Biochemist: What surface does this minibinder cover? The target is a lipocalin-like domain-containing protein from Portibacter.

Target sequence: MLGLSTIVFLDSCKKVEGCTDVEAENYNADADVSDGTCTYARDKFVGTFAGQLSCQAPLPSDEEFLIVISEGLTNNSEVLISFQNVDPPLPELTARVDGNSLVIDPETVDIALNPATPDETTQLTYSGEATIDASGVNLSGELRVLLVIIGQTLKCDMTAVKQ

Starting binder sequence: QKHFSRKELEEKFKELYEKLTKAETEEEMKKIIAEFVGEDVEDLAEKAVDNLIKLVKKIKDKGIEFNSNITFILILALQSLKQ

Folding the sequences together gives this model.
Amino acid sequence: MLGLSTIVFLDSCKKVEGCTDVEAENYNADADVSDGTCTYARDKFVGTFAGQLSCQAPLPSDEEFLIVISEGLTNNSEVLISFQNVDPPLPELTARVDGNSLVIDPETVDIALNPATPDETTQLTYSGEATIDASGVNLSGELRVLLVIIGQTLKCDMTAVKQ
Amino acid sequence: QKHFSRKELEEKFKELYEKLTKAETEEEMKKIIAEFVGEDVEDLAEKAVDNLIKLVKKIKDKGIEFNSNITFILILALQSLKQ
Repeated sequence: MLGLSTIVFLDSCKKVEGCTDVEAENYNADADVSDGTCTYARDKFVGTFAGQLSCQAPLPSDEEFLIVISEGLTNNSEVLISFQNVDPPLPELTARVDGNSLVIDPETVDIALNPATPDETTQLTYSGEATIDASGVNLSGELRVLLVIIGQTLKCDMTAVKQ
Repeated sequence: QKHFSRKELEEKFKELYEKLTKAETEEEMKKIIAEFVGEDVEDLAEKAVDNLIKLVKKIKDKGIEFNSNITFILILALQSLKQ
């Protein structure tokens, strides 16, 4: 009798290891103990992408760039976006990931009219969004730049391929 | 359809800036801008054009030499005039 009661308690004491974070893609609702295996939607976005901006402006234009996307510091849905080989340099942007979608947090920066005497500036506000395919290879979206003194937003299509 | 490189845009915008700084009136400047973007003046965002003209005048009045920052700012401004 006592042995059977002990066996019943042992069965009820089983621990299920897995991802315990409800925000993770591989969340296991049956897991009791975290095993460090959680993965997040932002993981697909992390990497280096070779890309092109295409603007449907009065003078259609293309510009090539590299984008480095890295893990953000505040939570598991945040990424940091760094544009390489661009002139003038763009600021590092922050974005939020939900599924296969990324939304850039609007960021306003000052740019000098004369880099040698930087007391005269104007403001740019960057924003945008992108999507990634299921393989994590192809980004597509829109980058938006508001030149505050003009009061108009330039919208450019963004496409990029993970390297 | 012709898609312009960054370098090609910079060359075209330098030529445009030179024309704008030689213009004597705002109406002349508006005509130069409209001609450059291939639009009628009435099809442009009027307030944005007025603000661009103010910006060009400020750069000229401050004696700021043409540079890569001015080029970039003018590219953004002109490329945004058509909604």

Structural biologist: It covers a largely hydrophobic patch of strands, including the target's I111, T122, V145, L147 and L154, and the loops around it. Those loops carry P58, L59 and P60 in one stretch, L113 and the acidic E120 in another, and I149 and I150 in a third. The binder lays helix 4 on the strands, while helices 1 and 3 and its own loops reach the edges. All structures and binding effects here are computed, with no experimental measurement behind them.

Biochemist: What happens with F13→Y in helix 1 and K58→R in helix 3?

Structural biologist: The design is predicted to bind better and becomes the parent. Arginine keeps the lysine's salt bridge to the target's E120 and adds a hydrogen bond to the backbone of T121, plausibly because its guanidinium group can serve several acceptors. Y13 gives up the phenylalanine's contact with the target's L59. Arginine looks the likelier contributor, but neither edit appears alone.

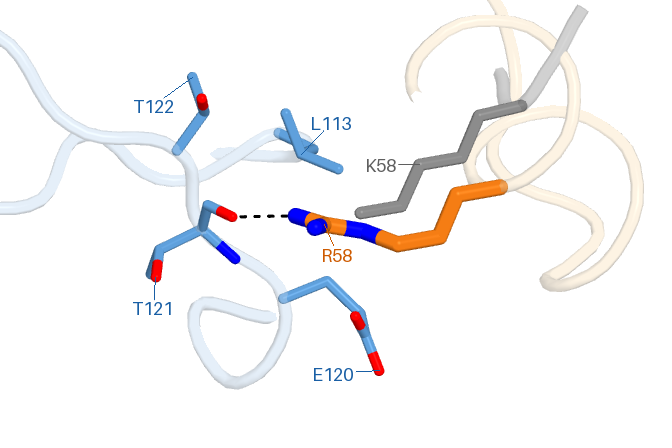
K58→R near the target's L113, E120, T121 and T122, with the old side chain gray, the new one orange and target residues blue. Dashes in these pictures mark polar contacts in a single prediction; the text follows the consensus of the predictions, so the two can differ.

Biochemist: And L9→Y in helix 1 with A48→L in helix 3?

Structural biologist: That comes out behind the parent in the prediction. Y9 hydrogen-bonds to the backbone of the target's P58 but loses leucine's contact with L59. L48 reaches the target's Q152 as well as I150, while the binder's S80 loses its hydrogen bond to Q152. The larger side chains may disturb the fit nearby.

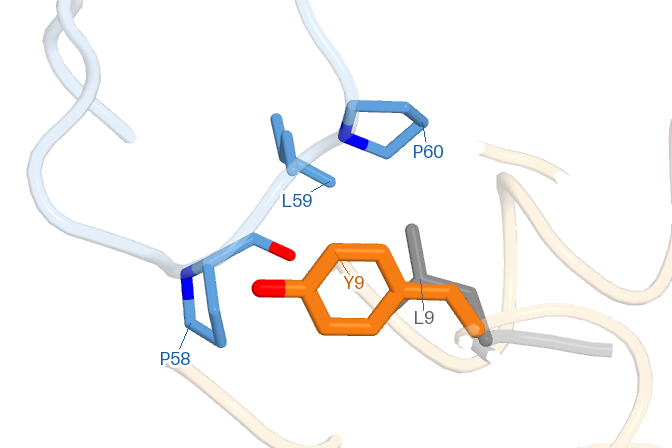
L9→Y beside the target's P58, L59 and P60.

Biochemist: What about R58→H, with F72→I and L76→V in helix 4?

Structural biologist: A large predicted loss, with no reliable placement of the binder. In the parent, F72 rests against the target's P88 and I111, and L76 against V145, L147 and L154. Smaller side chains may underfill that patch, and histidine, shorter and mostly neutral, is unlikely to reproduce arginine's salt bridge.

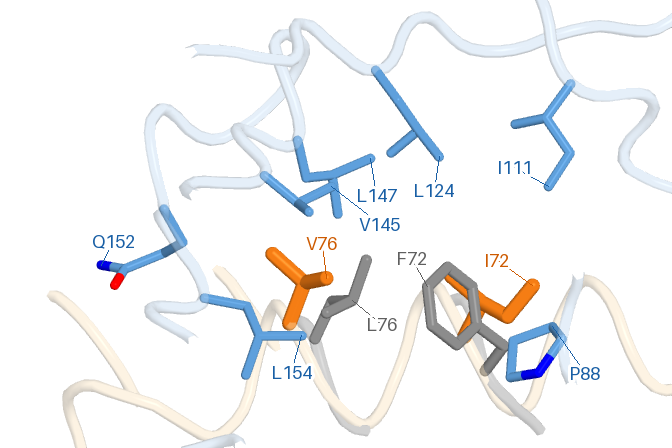
L76→V and F72→I among the target's P88, I111, V145, L147 and L154.

Biochemist: How does A48→N fare with F72→A and, at the C-terminus, Q83→S?

Structural biologist: It is expected to be a much weaker binder. A72 only grazes the target's P88 and loses I111, and the neighboring binder residue I73 loses the target's L147. N48 keeps its contact with I150 on the target, and S83 gives up only faint contacts. I suspect the gap left by the ring, though it isn't isolated.

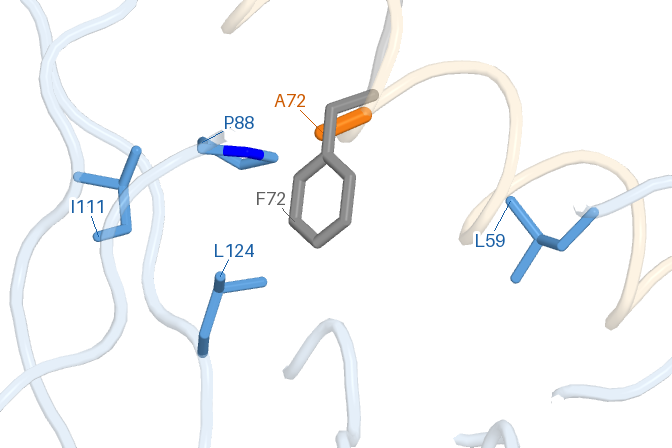
F72→A facing the target's L59, P88, I111 and L124.

Biochemist: Take K62→G in helix 3 and Q79→D in helix 4.

Structural biologist: The prediction puts it far behind. Glycine removes the lysine's salt bridge to the target's E120 and tends to destabilize helices. Q79 lies against the target's A57, P58 and L154, whereas the shorter aspartate hardly reaches that surface and brings a charge close to nonpolar groups. Either edit could be costly.

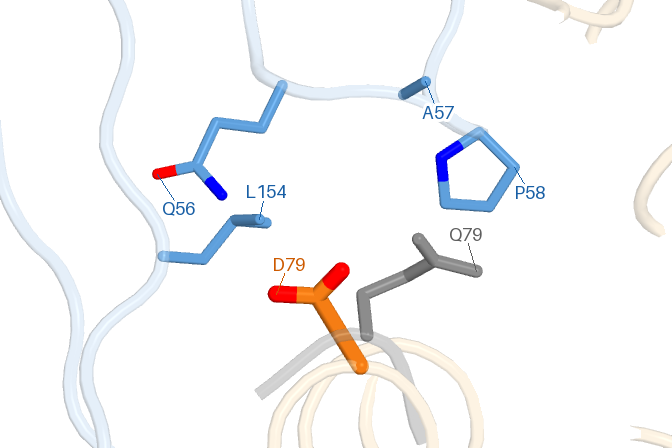
Q79→D near the target's Q56, A57, P58 and L154.

Biochemist: What do R6→I in helix 1 and S68→E in helix 4 do?

Structural biologist: The design is predicted to bind much worse, and the binder shifts on the target. The parent's R6 touches the target's P60, and S68 brushes D87; neither replacement holds a steady contact. The binder's L9 also loses the target's L59. Glutamate near the acidic D87 might be repelled, but that is an inference.

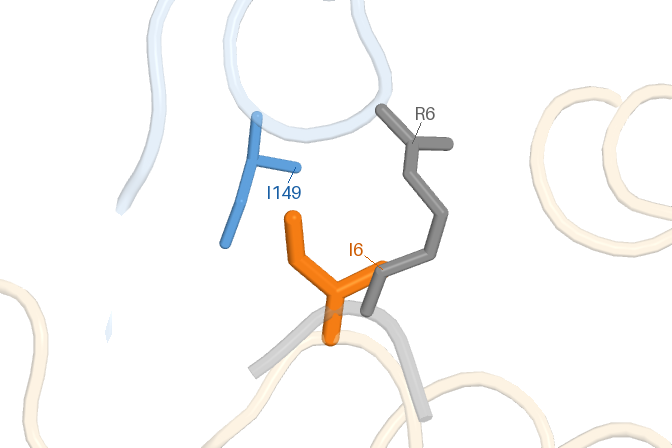
R6→I with the target's I149, the old binder superimposed on the new pose.

Biochemist: Suppose R6→K comes with L52→M and R58→N in helix 3.

Structural biologist: That is a large predicted loss, and the model cannot settle on a binding mode. Asparagine is short and uncharged, so it cannot form arginine's salt bridge to the target's E120. The parent's L52 only skims the target's I149 and I150, and K6 keeps its positive charge, so their contributions are harder to read.

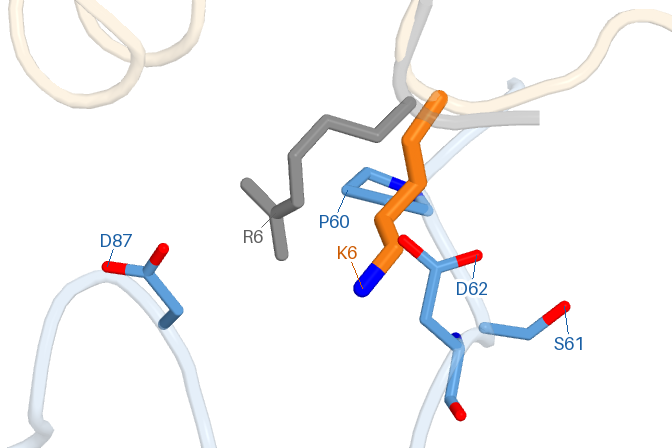
R6→K near the target's P60, S61, D62 and D87, the variant overlaid on the parent's pose.

Biochemist: And R58→Q, F72→E and I73→L?

Structural biologist: It comes out far behind in the prediction, without a trustworthy pose. Glutamate puts a charge where the ring meets the target's P88 and I111, and burying charge is generally expensive. Glutamine removes the charge paired with the target's E120. Leucine is still hydrophobic, but may fit differently from I73 against the target's I111, T122 and L147.

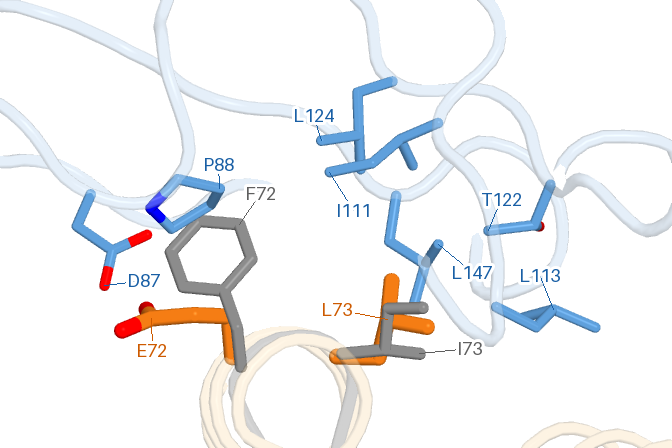
I73→L and F72→E beside the target's D87, P88, I111, T122 and L147.

Biochemist: What about N51→I and L52→V in helix 3, with A77→I in helix 4?

Structural biologist: A much weaker binder is expected, and its placement is uncertain. The side chain of N51 can hydrogen-bond, as isoleucine's cannot, and in the parent this residue bonds to the backbone of the target's I149. A77 already touches the target's I150, so extra bulk may crowd it. The parent's slight contacts at L52 say little about valine.

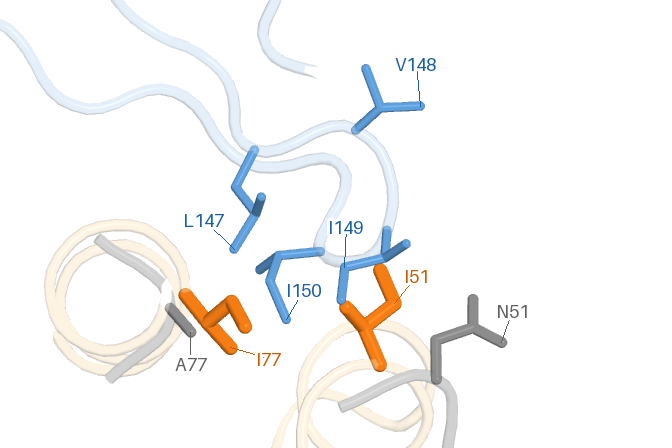
N51→I and A77→I by the target's L147, I149 and I150, the variant overlaid on the parent's pose.

Biochemist: How about L9→Q, with I70→R and I73→V in helix 4?

Structural biologist: Predicted binding is far worse, with no dependable pose. The parent's L9 sits against the target's P58, L59 and P60, and I70 against L113. Polar or charged replacements probably suit these nonpolar partners poorly, while valine shortens the reach of position 73 toward the strands.

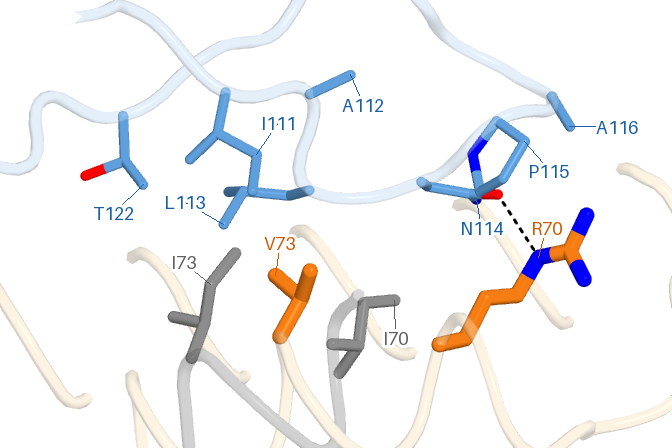
I73→V and I70→R near the target's I111, L113, P115 and T122.

Biochemist: What is the outcome of Q1→Y at the N-terminus, N51→M and R58→Y?

Structural biologist: Another large predicted loss, with the binder's position unresolved. Methionine lacks the amide that suits N51 to the backbone of the target's I149, and tyrosine offers no positive charge to E120. Q1 makes only glancing contact with the target's A57, so I suspect the other edits more.

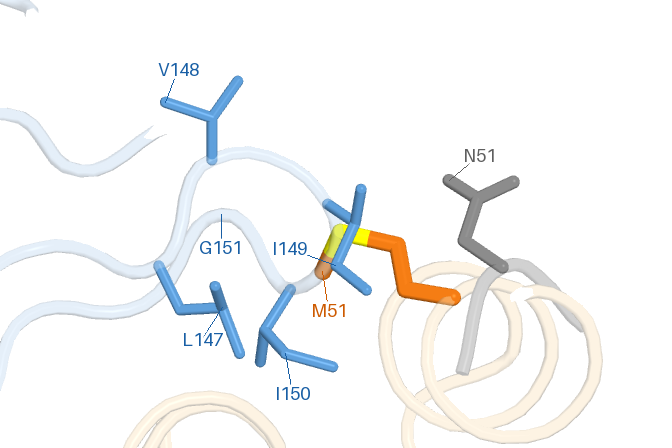
N51→M beside the target's V148, I149, I150 and G151, the variant overlaid on the parent's pose.

Biochemist: And L55→M in helix 3 with A77→Y?

Structural biologist: The design falls far behind in the prediction, and no convincing complex emerges. The parent's L55 touches both L113 and I149 on the target, and flexible methionine may bridge them less well. Tyrosine, like isoleucine earlier, may be too big for alanine's place beside the target's I150.

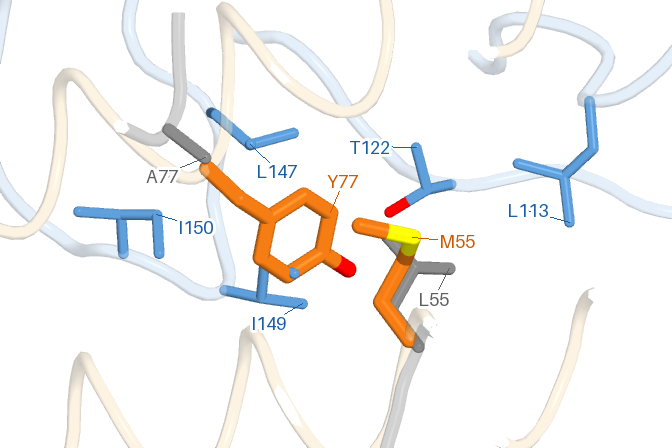
A77→Y and L55→M among the target's L113, L147, I149 and I150, the variant overlaid on the parent's pose.

Biochemist: What about R6→K, with N67→Q in the loop before helix 4 and N69→L within that helix?

Structural biologist: It is predicted to bind worse, in a different pose. In the parent, N67 and N69 hydrogen-bond to the backbone of the target's L113 and A112, respectively. Now Q67 has no stable partner, L69 meets the target's Q56 and Q152, and K6 lies against I150 instead of P60. The asparagines may help set the binder's orientation.

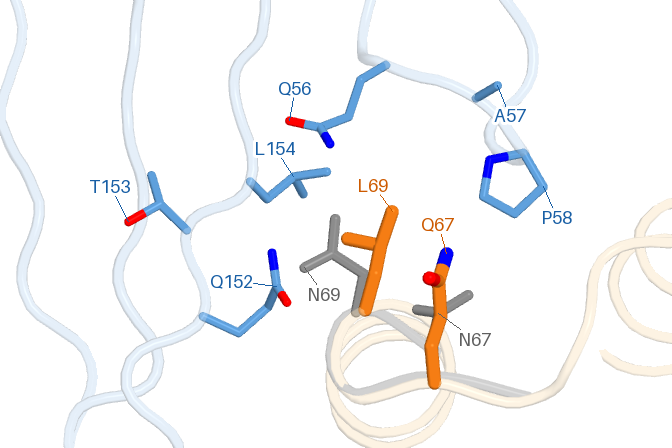
N69→L and N67→Q with the target's Q56, A57, Q152 and L154, the old binder superimposed on the new pose.

Biochemist: How do L52→P and, in helix 4, I75→V fare?

Structural biologist: They give a large predicted loss and no well-defined pose. Proline lacks the backbone NH a helix needs, so it may distort helix 3 even though L52 hardly meets the target. Valine also trims a side chain that leans on the target's L59.

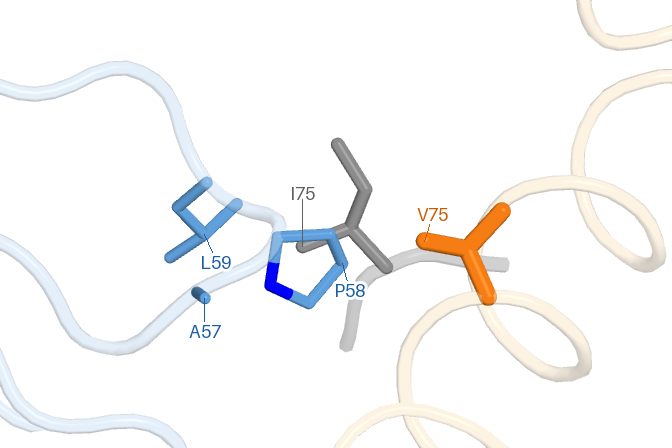
I75→V next to the target's A57, P58 and L59.

Biochemist: And K2→R in the N-terminal loop, with I70→Q and F72→L?

Structural biologist: That is expected to be a far weaker binder, again without reliable placement. Glutamine brings a polar group to the target's L113, and leucine may not cover P88 and I111 as the flat ring does. K2 only brushes the target's P58, which gives little basis for judging that edit.

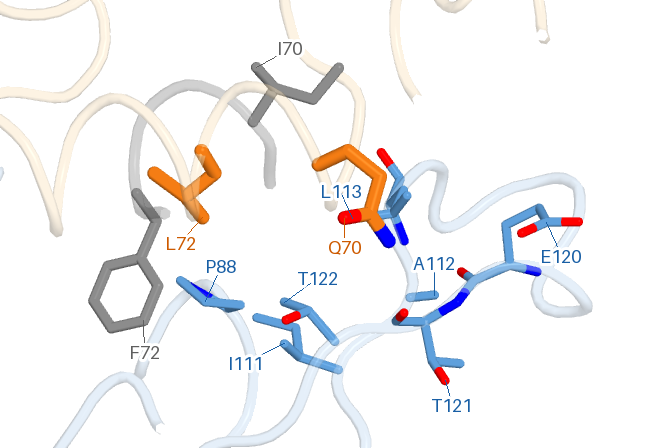
F72→L and I70→Q near the target's P88, I111 and L113, the variant overlaid on the parent's pose.

Biochemist: What about H3→Q and F4→Y in the N-terminal loop, with I70→L?

Structural biologist: This design comes out ahead in the prediction and becomes the parent. H3 only grazes the target's L59 and S61, whereas Q3 lies against A57 and L59 and hydrogen-bonds to the L59 backbone. Y4 keeps its contact with the target's P58 and adds a backbone-to-backbone hydrogen bond there, while L70 still touches L113. Elsewhere the binder's F72 gains the target's V145 as L76 loses it. A better-seated N-terminus may explain the predicted gain, but the edits cannot be separated.

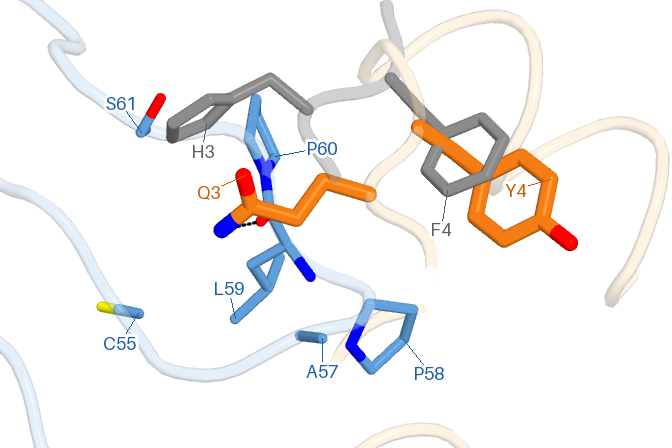
H3→Q and F4→Y along the target's A57, P58, L59 and P60, the old binder superimposed on the new pose.

Biochemist: Which design is best overall?

Structural biologist: That last one, carrying H3→Q, F4→Y, F13→Y, K58→R and I70→L. It is predicted to bind far better than the start, and its interface is modelled with confidence.

Final binder sequence: QKQYSRKELEEKYKELYEKLTKAETEEEMKKIIAEFVGEDVEDLAEKAVDNLIKLVKRIKDKGIEFNSNLTFILILALQSLKQ

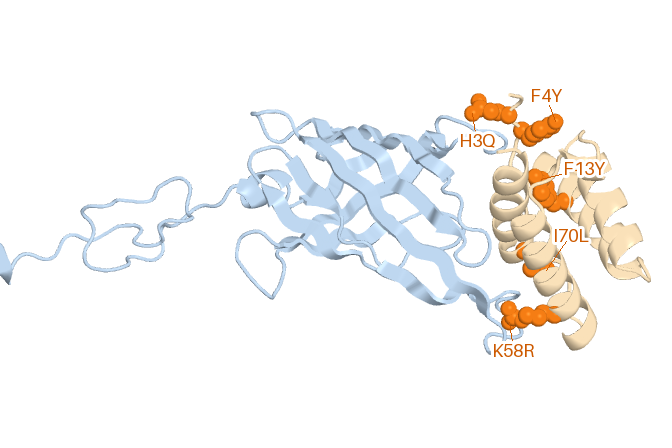
The whole final complex, with the target pale blue, the binder pale orange and side chains that differ from the start as orange spheres.

Biochemist: So what does this target want from a binder?

Structural biologist: The predictions favor a hydrophobic face on helix 4, with polar anchors around it. The binder's F72, I73 and L76 cover the target's strands and P88, L55 and L70 meet L113, and L9 and I75 meet P58 and L59. Position 70 accommodates isoleucine or leucine, and every design replacing the ring at 72 falls well behind in the prediction.

At the rim, they favor long, positive side chains: the binder's R58 and K62 pair with the target's E120, and in the final design R6 pairs with E63. The binder's Q3, Y4, N51, N67 and N69 hydrogen-bond to the target's loop backbones.

They disfavor shrinking the hydrophobic side chains or making them polar, removing the charges facing E120, swapping the anchoring asparagines, enlarging A77 and putting proline in helix 3. Because every design combines edits, these preferences for individual positions remain inferences.